Researcher: The target is a DUF1491 domain-containing protein from Alphaproteobacteria: MSLKAKMIVDIIRWSLERQGIQVYIEHKGDSDAGAIFIKHDKGGGLYDVYHRVNDNNIGKKIQFLKTFKEENLNIFFKKQTDIDGDLWLIEVVSKGFDLHSLFLKQDL

The starting minibinder is: PTKEEEKKGYDLAKEFFDLILLVDPKPVFDERLLNLVRKNAKEVLSDGEYKVAVKEFNKFVKEYEEANQ

Backbone model:
Amino acid sequence: MSLKAKMIVDIIRWSLERQGIQVYIEHKGDSDAGAIFIKHDKGGGLYDVYHRVNDNNIGKKIQFLKTFKEENLNIFFKKQTDIDGDLWLIEVVSKGFDLHSLFLKQDL
Amino acid sequence: PTKEEEKKGYDLAKEFFDLILLVDPKPVFDERLLNLVRKNAKEVLSDGEYKVAVKEFNKFVKEYEEANQ
């Protein structure tokens, strides 16, 4: 039995907001099975992007995708939402927080 | 609740607890978190399953706090 996508998003928000980090739901996805993308606004127009993979072969991990300039990220997510309108897009706003270490040291 | 309902409630409680520990290295089981767990459990479980899930989740929290605090 696996948790709903909405619950996973809620727990991520709870953890980050408890640490004083601003988190926004930019695109609301399917509450049950929506794919989850996380963009980390590092400042200066740069974003680190993470994806929670819900693939039977890979398991349920958060993976780092790429660092994007804002213009390229907007194009990327337009394409992603055109393919999958049920995805979640979560924005994390923090210049100094090490989100990479948080997500990649845990099997989520 | 049936044996199957007890198992479903227990399994969901364990998944919530395991997710929290994976996302937060030193969780504080505050009322905001407990409310999130209850709301999400109520959306997917019958009344009987829900009661089991809340009971078992609280036991996981108690065991964690005794072992780590």

Modeller: All structures and outcomes here are computed predictions, untested by experiment.

Researcher: What do Val23→Leu, Pro25→Ser and Asp30→Phe do to the binder?

Modeller: They are expected to reduce affinity greatly. Originally, Val23 rests on target Ile11 and Ile12, Pro25 meets target Leu102, and Asp30 hydrogen-bonds to target Trp14, which phenylalanine's side chain cannot do. The variant has no reliable placement, so the cause is unclear. The starting design remains the template for further substitutions.

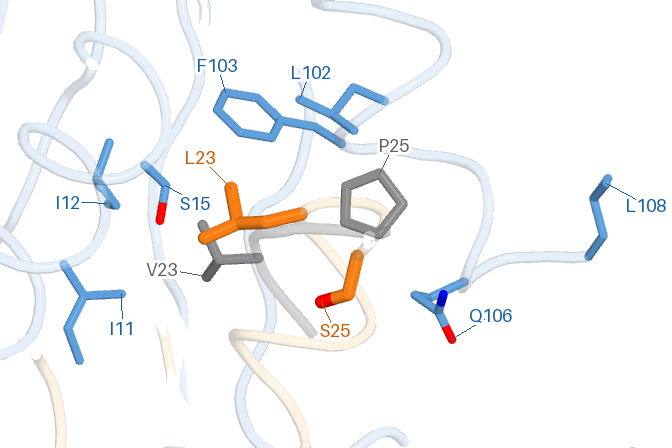
Val23→Leu and Pro25→Ser near target Ile11, Ile12 and Leu102, with old side chains gray, new ones orange and target residues blue. The close-ups each come from a single predicted structure, whose polar contacts are dashed; the discussion ignores those that don't recur across predictions.

Researcher: What about Leu19→Ile, Leu22→Ile, Pro27→Leu and Asp30→Glu?

Modeller: This variant is expected to be a weaker binder, and its position is uncertain. Leu19 normally sits against target Leu3, Ile8 and Ile11, while Leu22 and Pro27 only graze the target. Isoleucine branches nearer the backbone and might fit that patch less well, though no substitution is isolated.

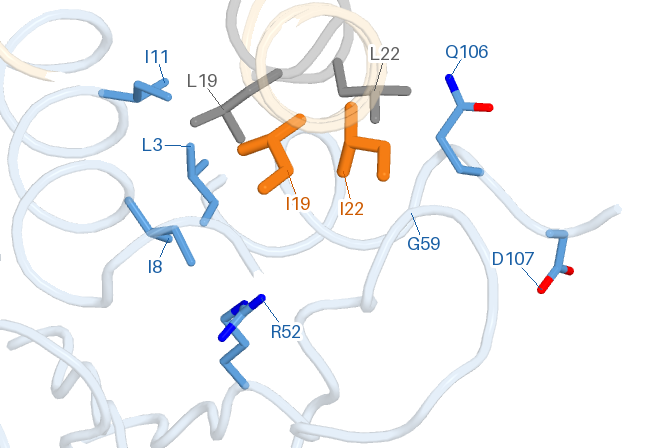
Leu19→Ile and Leu22→Ile near target Leu3, Ile8, Ile11 and Gln106.

Researcher: And Leu33→Trp alone, in the binder's second helix?

Modeller: It is expected to reduce affinity. Tryptophan keeps leucine's contact with target Trp14 and adds target Ser15. However, binder Ile20 loses target Trp14, and binder Lys8 and Leu12 lose target Met1. The larger ring may nudge the binder out of position.

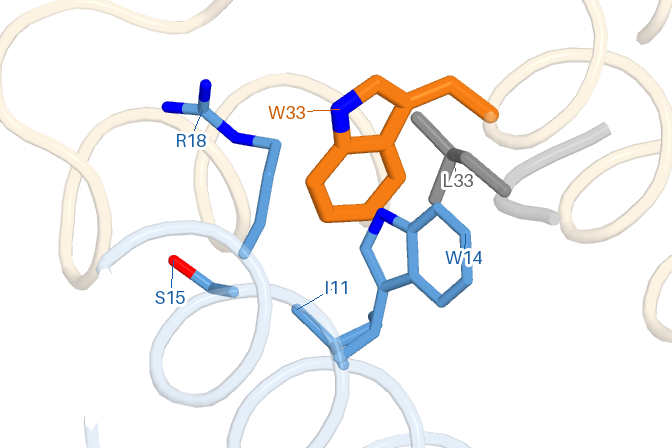
Leu33→Trp beside target Trp14 and Ser15.

Researcher: How do Val23→Lys, Val28→Trp and Leu36→Arg fare?

Modeller: A much weaker binder is expected, with no dependable pose. In the template, Val28 lies against target Arg18, and Leu36 against target Asp10 and Trp14. Lysine at 23 would bring charge to the target's nonpolar Ile11 and Ile12, one possible cost.

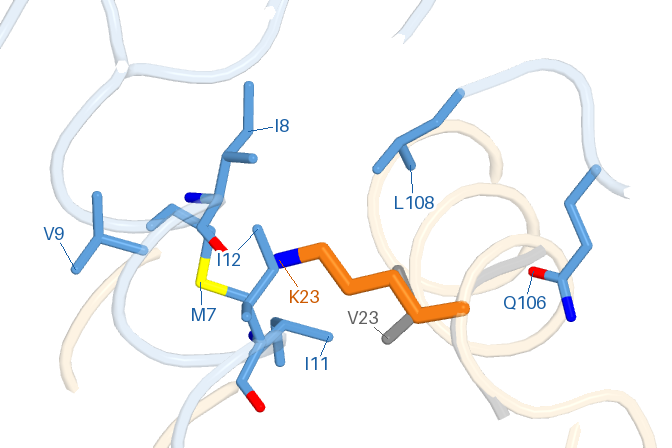
Val23→Lys near target Ile11 and Ile12, with the variant overlaid on the earlier design's pose.

Researcher: Suppose we combine Glu15→Arg, Ile20→His, Val23→Leu and Leu33→Arg.

Modeller: Affinity is expected to fall sharply, and the binding arrangement is unresolved. Glu15 had hydrogen-bonded to the backbone of target Leu3, while Ile20 and Leu33 flanked target Trp14. Reversing a charge while making hydrophobic positions polar could disrupt both areas.

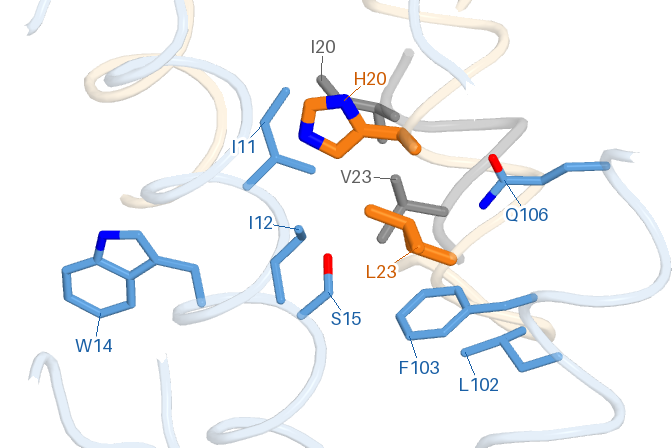
Val23→Leu and Ile20→His near target Ile11, Ile12 and Trp14.

Researcher: What happens with Phe16→Tyr, Ile20→Leu and Arg32→Glu?

Modeller: Together they are expected to reduce affinity. Tyr16 retains target Leu3 and Met7 and adds Ile11, while Leu20 keeps target Ile11 and Trp14. Glu32 still touches target Trp14 but gives up arginine's salt bridge to target Glu17. The binder also loses contact with target Met1. Either loss could matter.

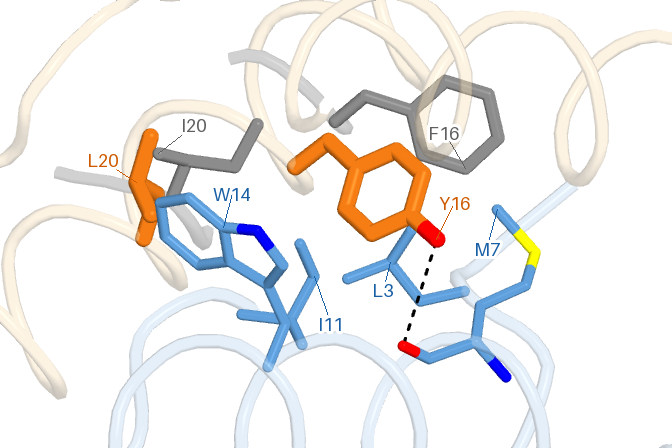
Phe16→Tyr and Ile20→Leu beside target Leu3, Met7, Ile11 and Trp14.

Researcher: And Leu33→Val by itself?

Modeller: It is expected to leave affinity about the same, so the template stays. Valine still reaches target Trp14, although binder Asp24 slips away from that ring. A compact hydrophobic side chain seems sufficient at 33.

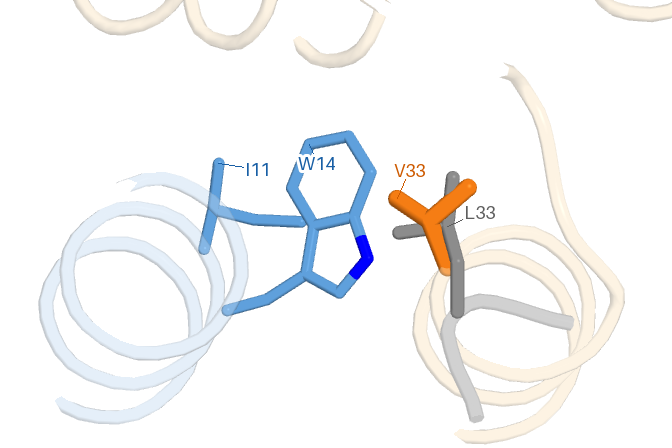
Leu33→Val beside target Ile11 and Trp14.

Researcher: What comes of Lys8→Glu, Leu12→Ile, Pro27→Val and Asn40→Asp?

Modeller: This is expected to be a far weaker binder, and it cannot be placed with confidence. The template's Lys8 and Leu12 touch target Met1, and Asn40 touches target Met7. Aspartate at 40 would put a negative charge by that methionine and near target Asp10, which may be unfavorable.

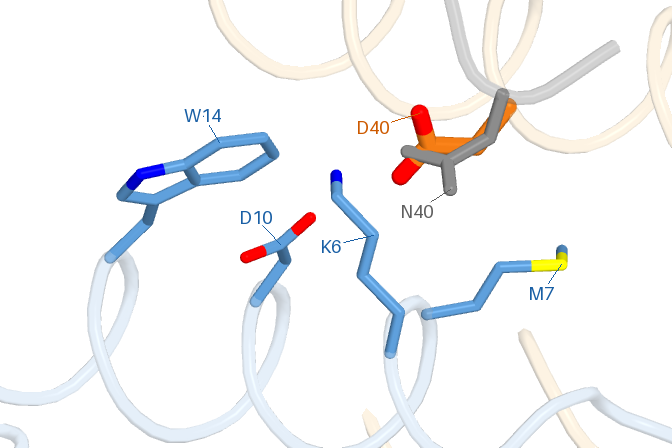
Asn40→Asp near target Met7 and Asp10.

Researcher: How about Phe16→Asn, Pro27→Val and Arg32→Lys?

Modeller: They are expected to reduce affinity substantially, again without a trustworthy pose. Lysine preserves the charge at 32, but small, polar asparagine replaces a ring that covered target Leu3 and Met7. Lost hydrophobic packing is plausible, as is a loop loosened by removing Pro27.

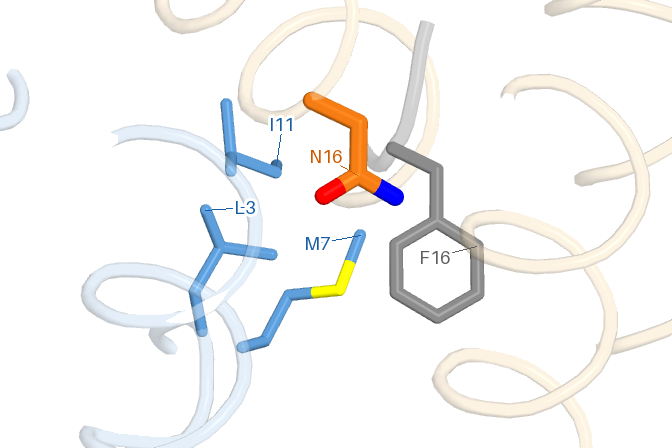
Phe16→Asn near target Leu3, Met7 and Ile11.

Researcher: What do Lys8→Glu, Leu22→Ala, Pro25→Asp and Asn40→Met give?

Modeller: They are expected to enhance affinity greatly, and this variant becomes the template. Glu8 hydrogen-bonds to the backbone of target Met1, where lysine only made contact. Asp25 keeps target Leu102 and adds a salt bridge to target Lys105, which also hydrogen-bonds with the backbones of binder Leu21 and Asp24. Ala22 remains marginal. Met40 extends from target Met7 to Ile11, suiting that nonpolar surface. These gains apparently outweigh binder Arg32 losing target Trp14 and Glu17. No single substitution can take the credit, and Lys8→Glu also appeared in a variant predicted to be far weaker.

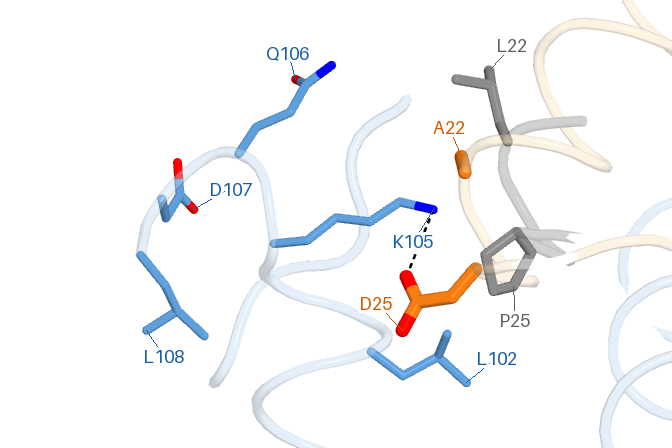
Leu22→Ala and Pro25→Asp beside target Leu102 and Lys105.

Researcher: From there, what about Leu12→Gln, Lys26→Glu and Val44→His?

Modeller: The variant is expected to be a much weaker binder. Gln12 only brushes the target's N-terminus, where leucine packed against Met1. His44 keeps target Lys4 and Met7 but also loses Met1. Glu26 preserves the backbone hydrogen bond to target Arg18. Elsewhere, binder Phe16 loses target Ile11, and binder Leu21 loses target Lys105. More polar surroundings may suit target Met1 poorly.

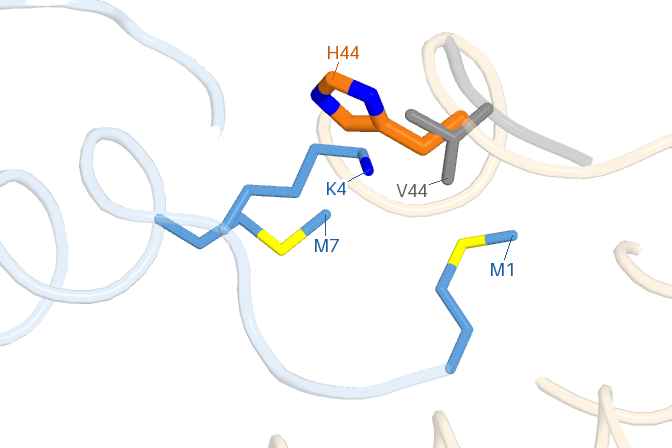
Val44→His beside target Met1, Lys4 and Met7.

Researcher: And Leu36→Arg on its own?

Modeller: It is expected to enhance affinity, making this the new template. Arginine lies against target Trp14 as leucine did. Binder Leu12 gains target Ser2 and Leu3, while binder Phe16, Leu19 and Ile20 each lose some packing. These mixed shifts don't clearly explain the result. They accompany a substitution also present in an earlier, far weaker prediction, whose other changes or different template may have been responsible.

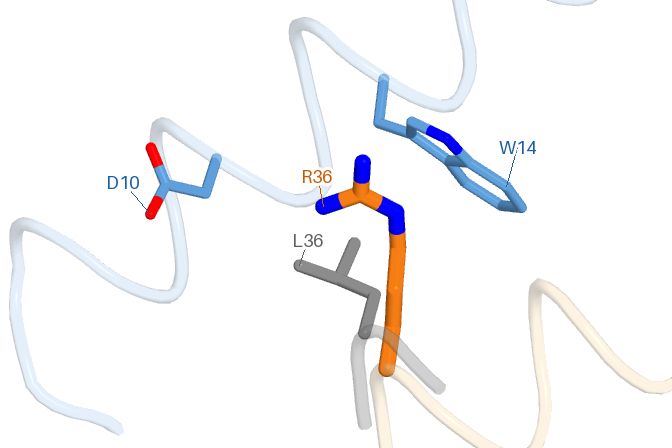
Leu36→Arg near target Asp10 and Trp14.

Researcher: What is the effect of Glu15→Asp, Phe16→Asn and Val23→Phe?

Modeller: A large drop in affinity is expected, with no credible pose. In this template, Glu15 forms salt bridges with target Arg52 and Lys60, which shorter aspartate may struggle to reach. Asn16 again removes a hydrophobic ring, and Phe23 adds bulk where valine meets target Phe103. Any of these could contribute.

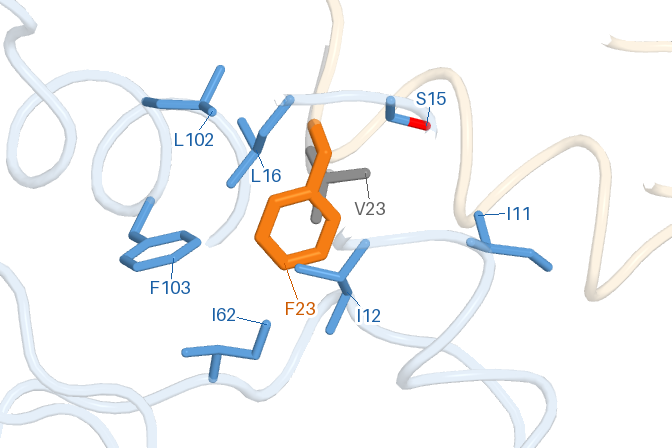
Val23→Phe near target Ile12, Leu16 and Phe103.

Researcher: And Glu8→Asp, Asp24→Val and Arg36→Phe?

Modeller: These are expected to reduce affinity markedly. Asp8 touches target Met1 but lacks glutamate's hydrogen bond, perhaps because it is shorter. Val24 meets target Ser15, giving up the contact with target Gln19 and the backbone hydrogen bond to target Lys105. Phe36 keeps target Trp14 and adds Ile11, but that packing apparently cannot offset the losses.

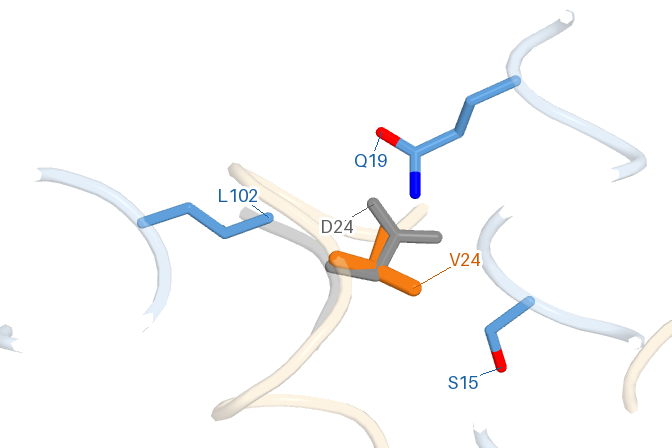
Asp24→Val near target Ser15, Gln19 and Leu102.

Researcher: What about Leu12→Phe, Arg32→Glu and Arg36→Leu?

Modeller: This is expected to be a stronger binder, and it takes over as the template. Phe12 keeps target Leu3, and both it and binder Glu8 now form backbone-to-backbone hydrogen bonds with target Met1. Glu32 stays on target Trp14 and gains a salt bridge to target Arg18. Position 36 returns to leucine, still against that tryptophan. Arg32→Glu was earlier part of a weaker prediction that lacked this bridge, so its value may depend on context.

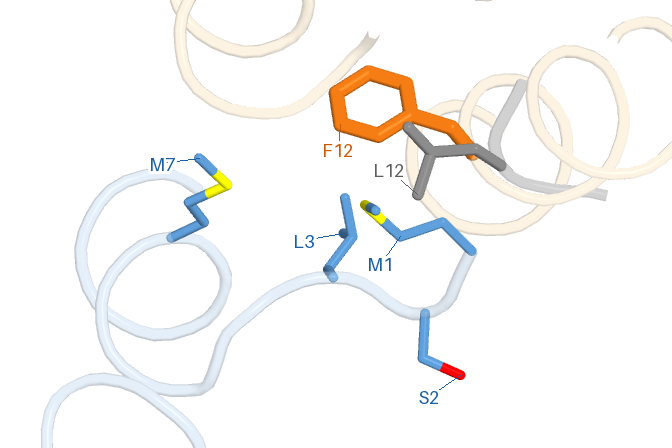
Leu12→Phe beside target Met1, Ser2 and Leu3.

Researcher: How do Phe12→Tyr, Leu19→Arg and Leu33→Phe compare?

Modeller: They are expected to reduce affinity severely, leaving the pose undetermined. Leu19 sits among target Ile8, Ile11 and Ile12, where a charge would probably be costly. Phe33 also adds bulk beside target Trp14, as tryptophan did, and Tyr12 adds a hydroxyl to a ring that lay against target Leu3.

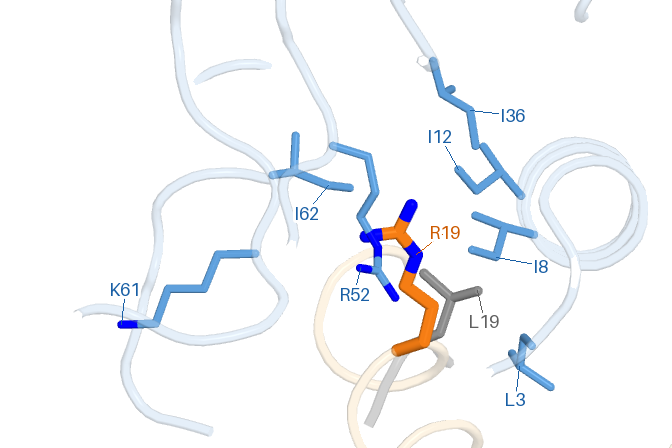
Leu19→Arg near target Ile8, Ile12 and Arg52, with the variant overlaid on the earlier design's pose.

Researcher: And Glu15→Leu alone?

Modeller: A far weaker binder is expected. Leucine touches target Met1, Ser2, Leu3 and Lys60, but loses the salt bridges to target Arg52 and Lys60 and the hydrogen bond to target Leu3's backbone. The backbone pairing of binder Glu8 and Phe12 with target Met1 also disappears. This suggests that glutamate's carboxylate organizes the region in a way nonpolar packing cannot.

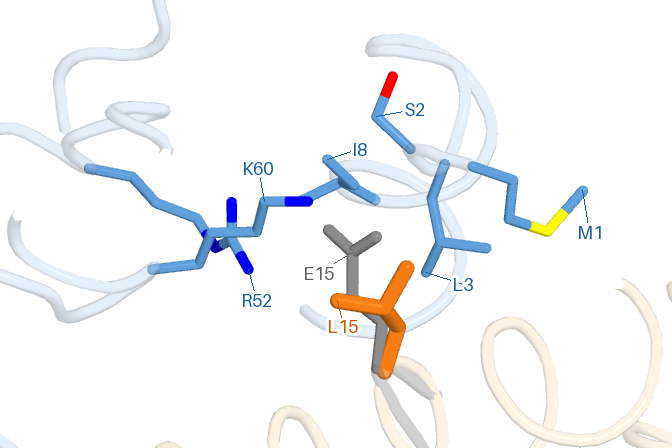
Glu15→Leu among target Leu3, Arg52 and Lys60.

Researcher: Which design comes out best overall?

Modeller: The template carrying Lys8→Glu, Leu12→Phe, Leu22→Ala, Pro25→Asp, Arg32→Glu and Asn40→Met. It has a confidently modelled interface and is expected to be a much stronger binder than the starting design.

Its sequence is: PTKEEEKEGYDFAKEFFDLILAVDDKPVFDEELLNLVRKMAKEVLSDGEYKVAVKEFNKFVKEYEEANQ

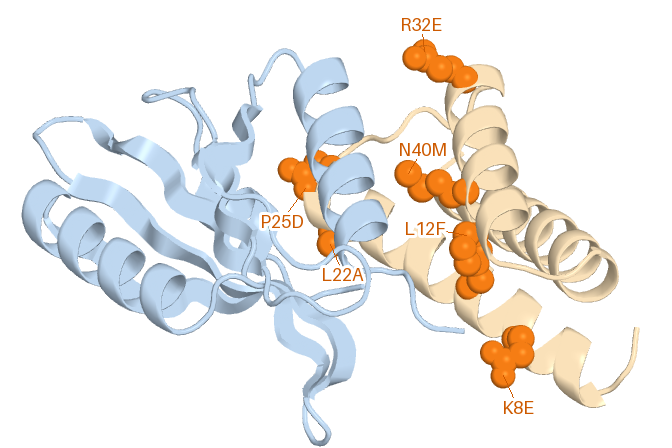
The final complex, with the target pale blue, the binder pale orange and side chains that differ from the start as orange spheres.

Researcher: What does this target want from a binder?

Modeller: The predictions favor a hydrophobic center with well-placed acidic residues around it. Binder Phe16, Leu19, Ile20 and Met40 cover target Ile11 and its nonpolar neighbors, with Val23 against target Phe103. Leucine or valine at binder position 33 suits target Trp14, while position 36 accepts leucine or arginine. Binder Glu8, Phe12 and Val44 surround the target's N-terminus.

Among the acids, binder Glu15 has the clearest support, bridging target Arg52 and Lys60 and bonding to the backbone of target Leu3. Binder Asp25 pairs with target Lys105, and binder Asp30 and Glu32 with target Arg18, although their individual contributions are not isolated.

The predictions argue against removing the carboxylate at binder position 15 or putting a large ring at 33. Less certainly, since these came in combinations, they disfavor polar or charged side chains at 16, 19 and 20, larger ones at 23, and polar replacements at 12 and 44.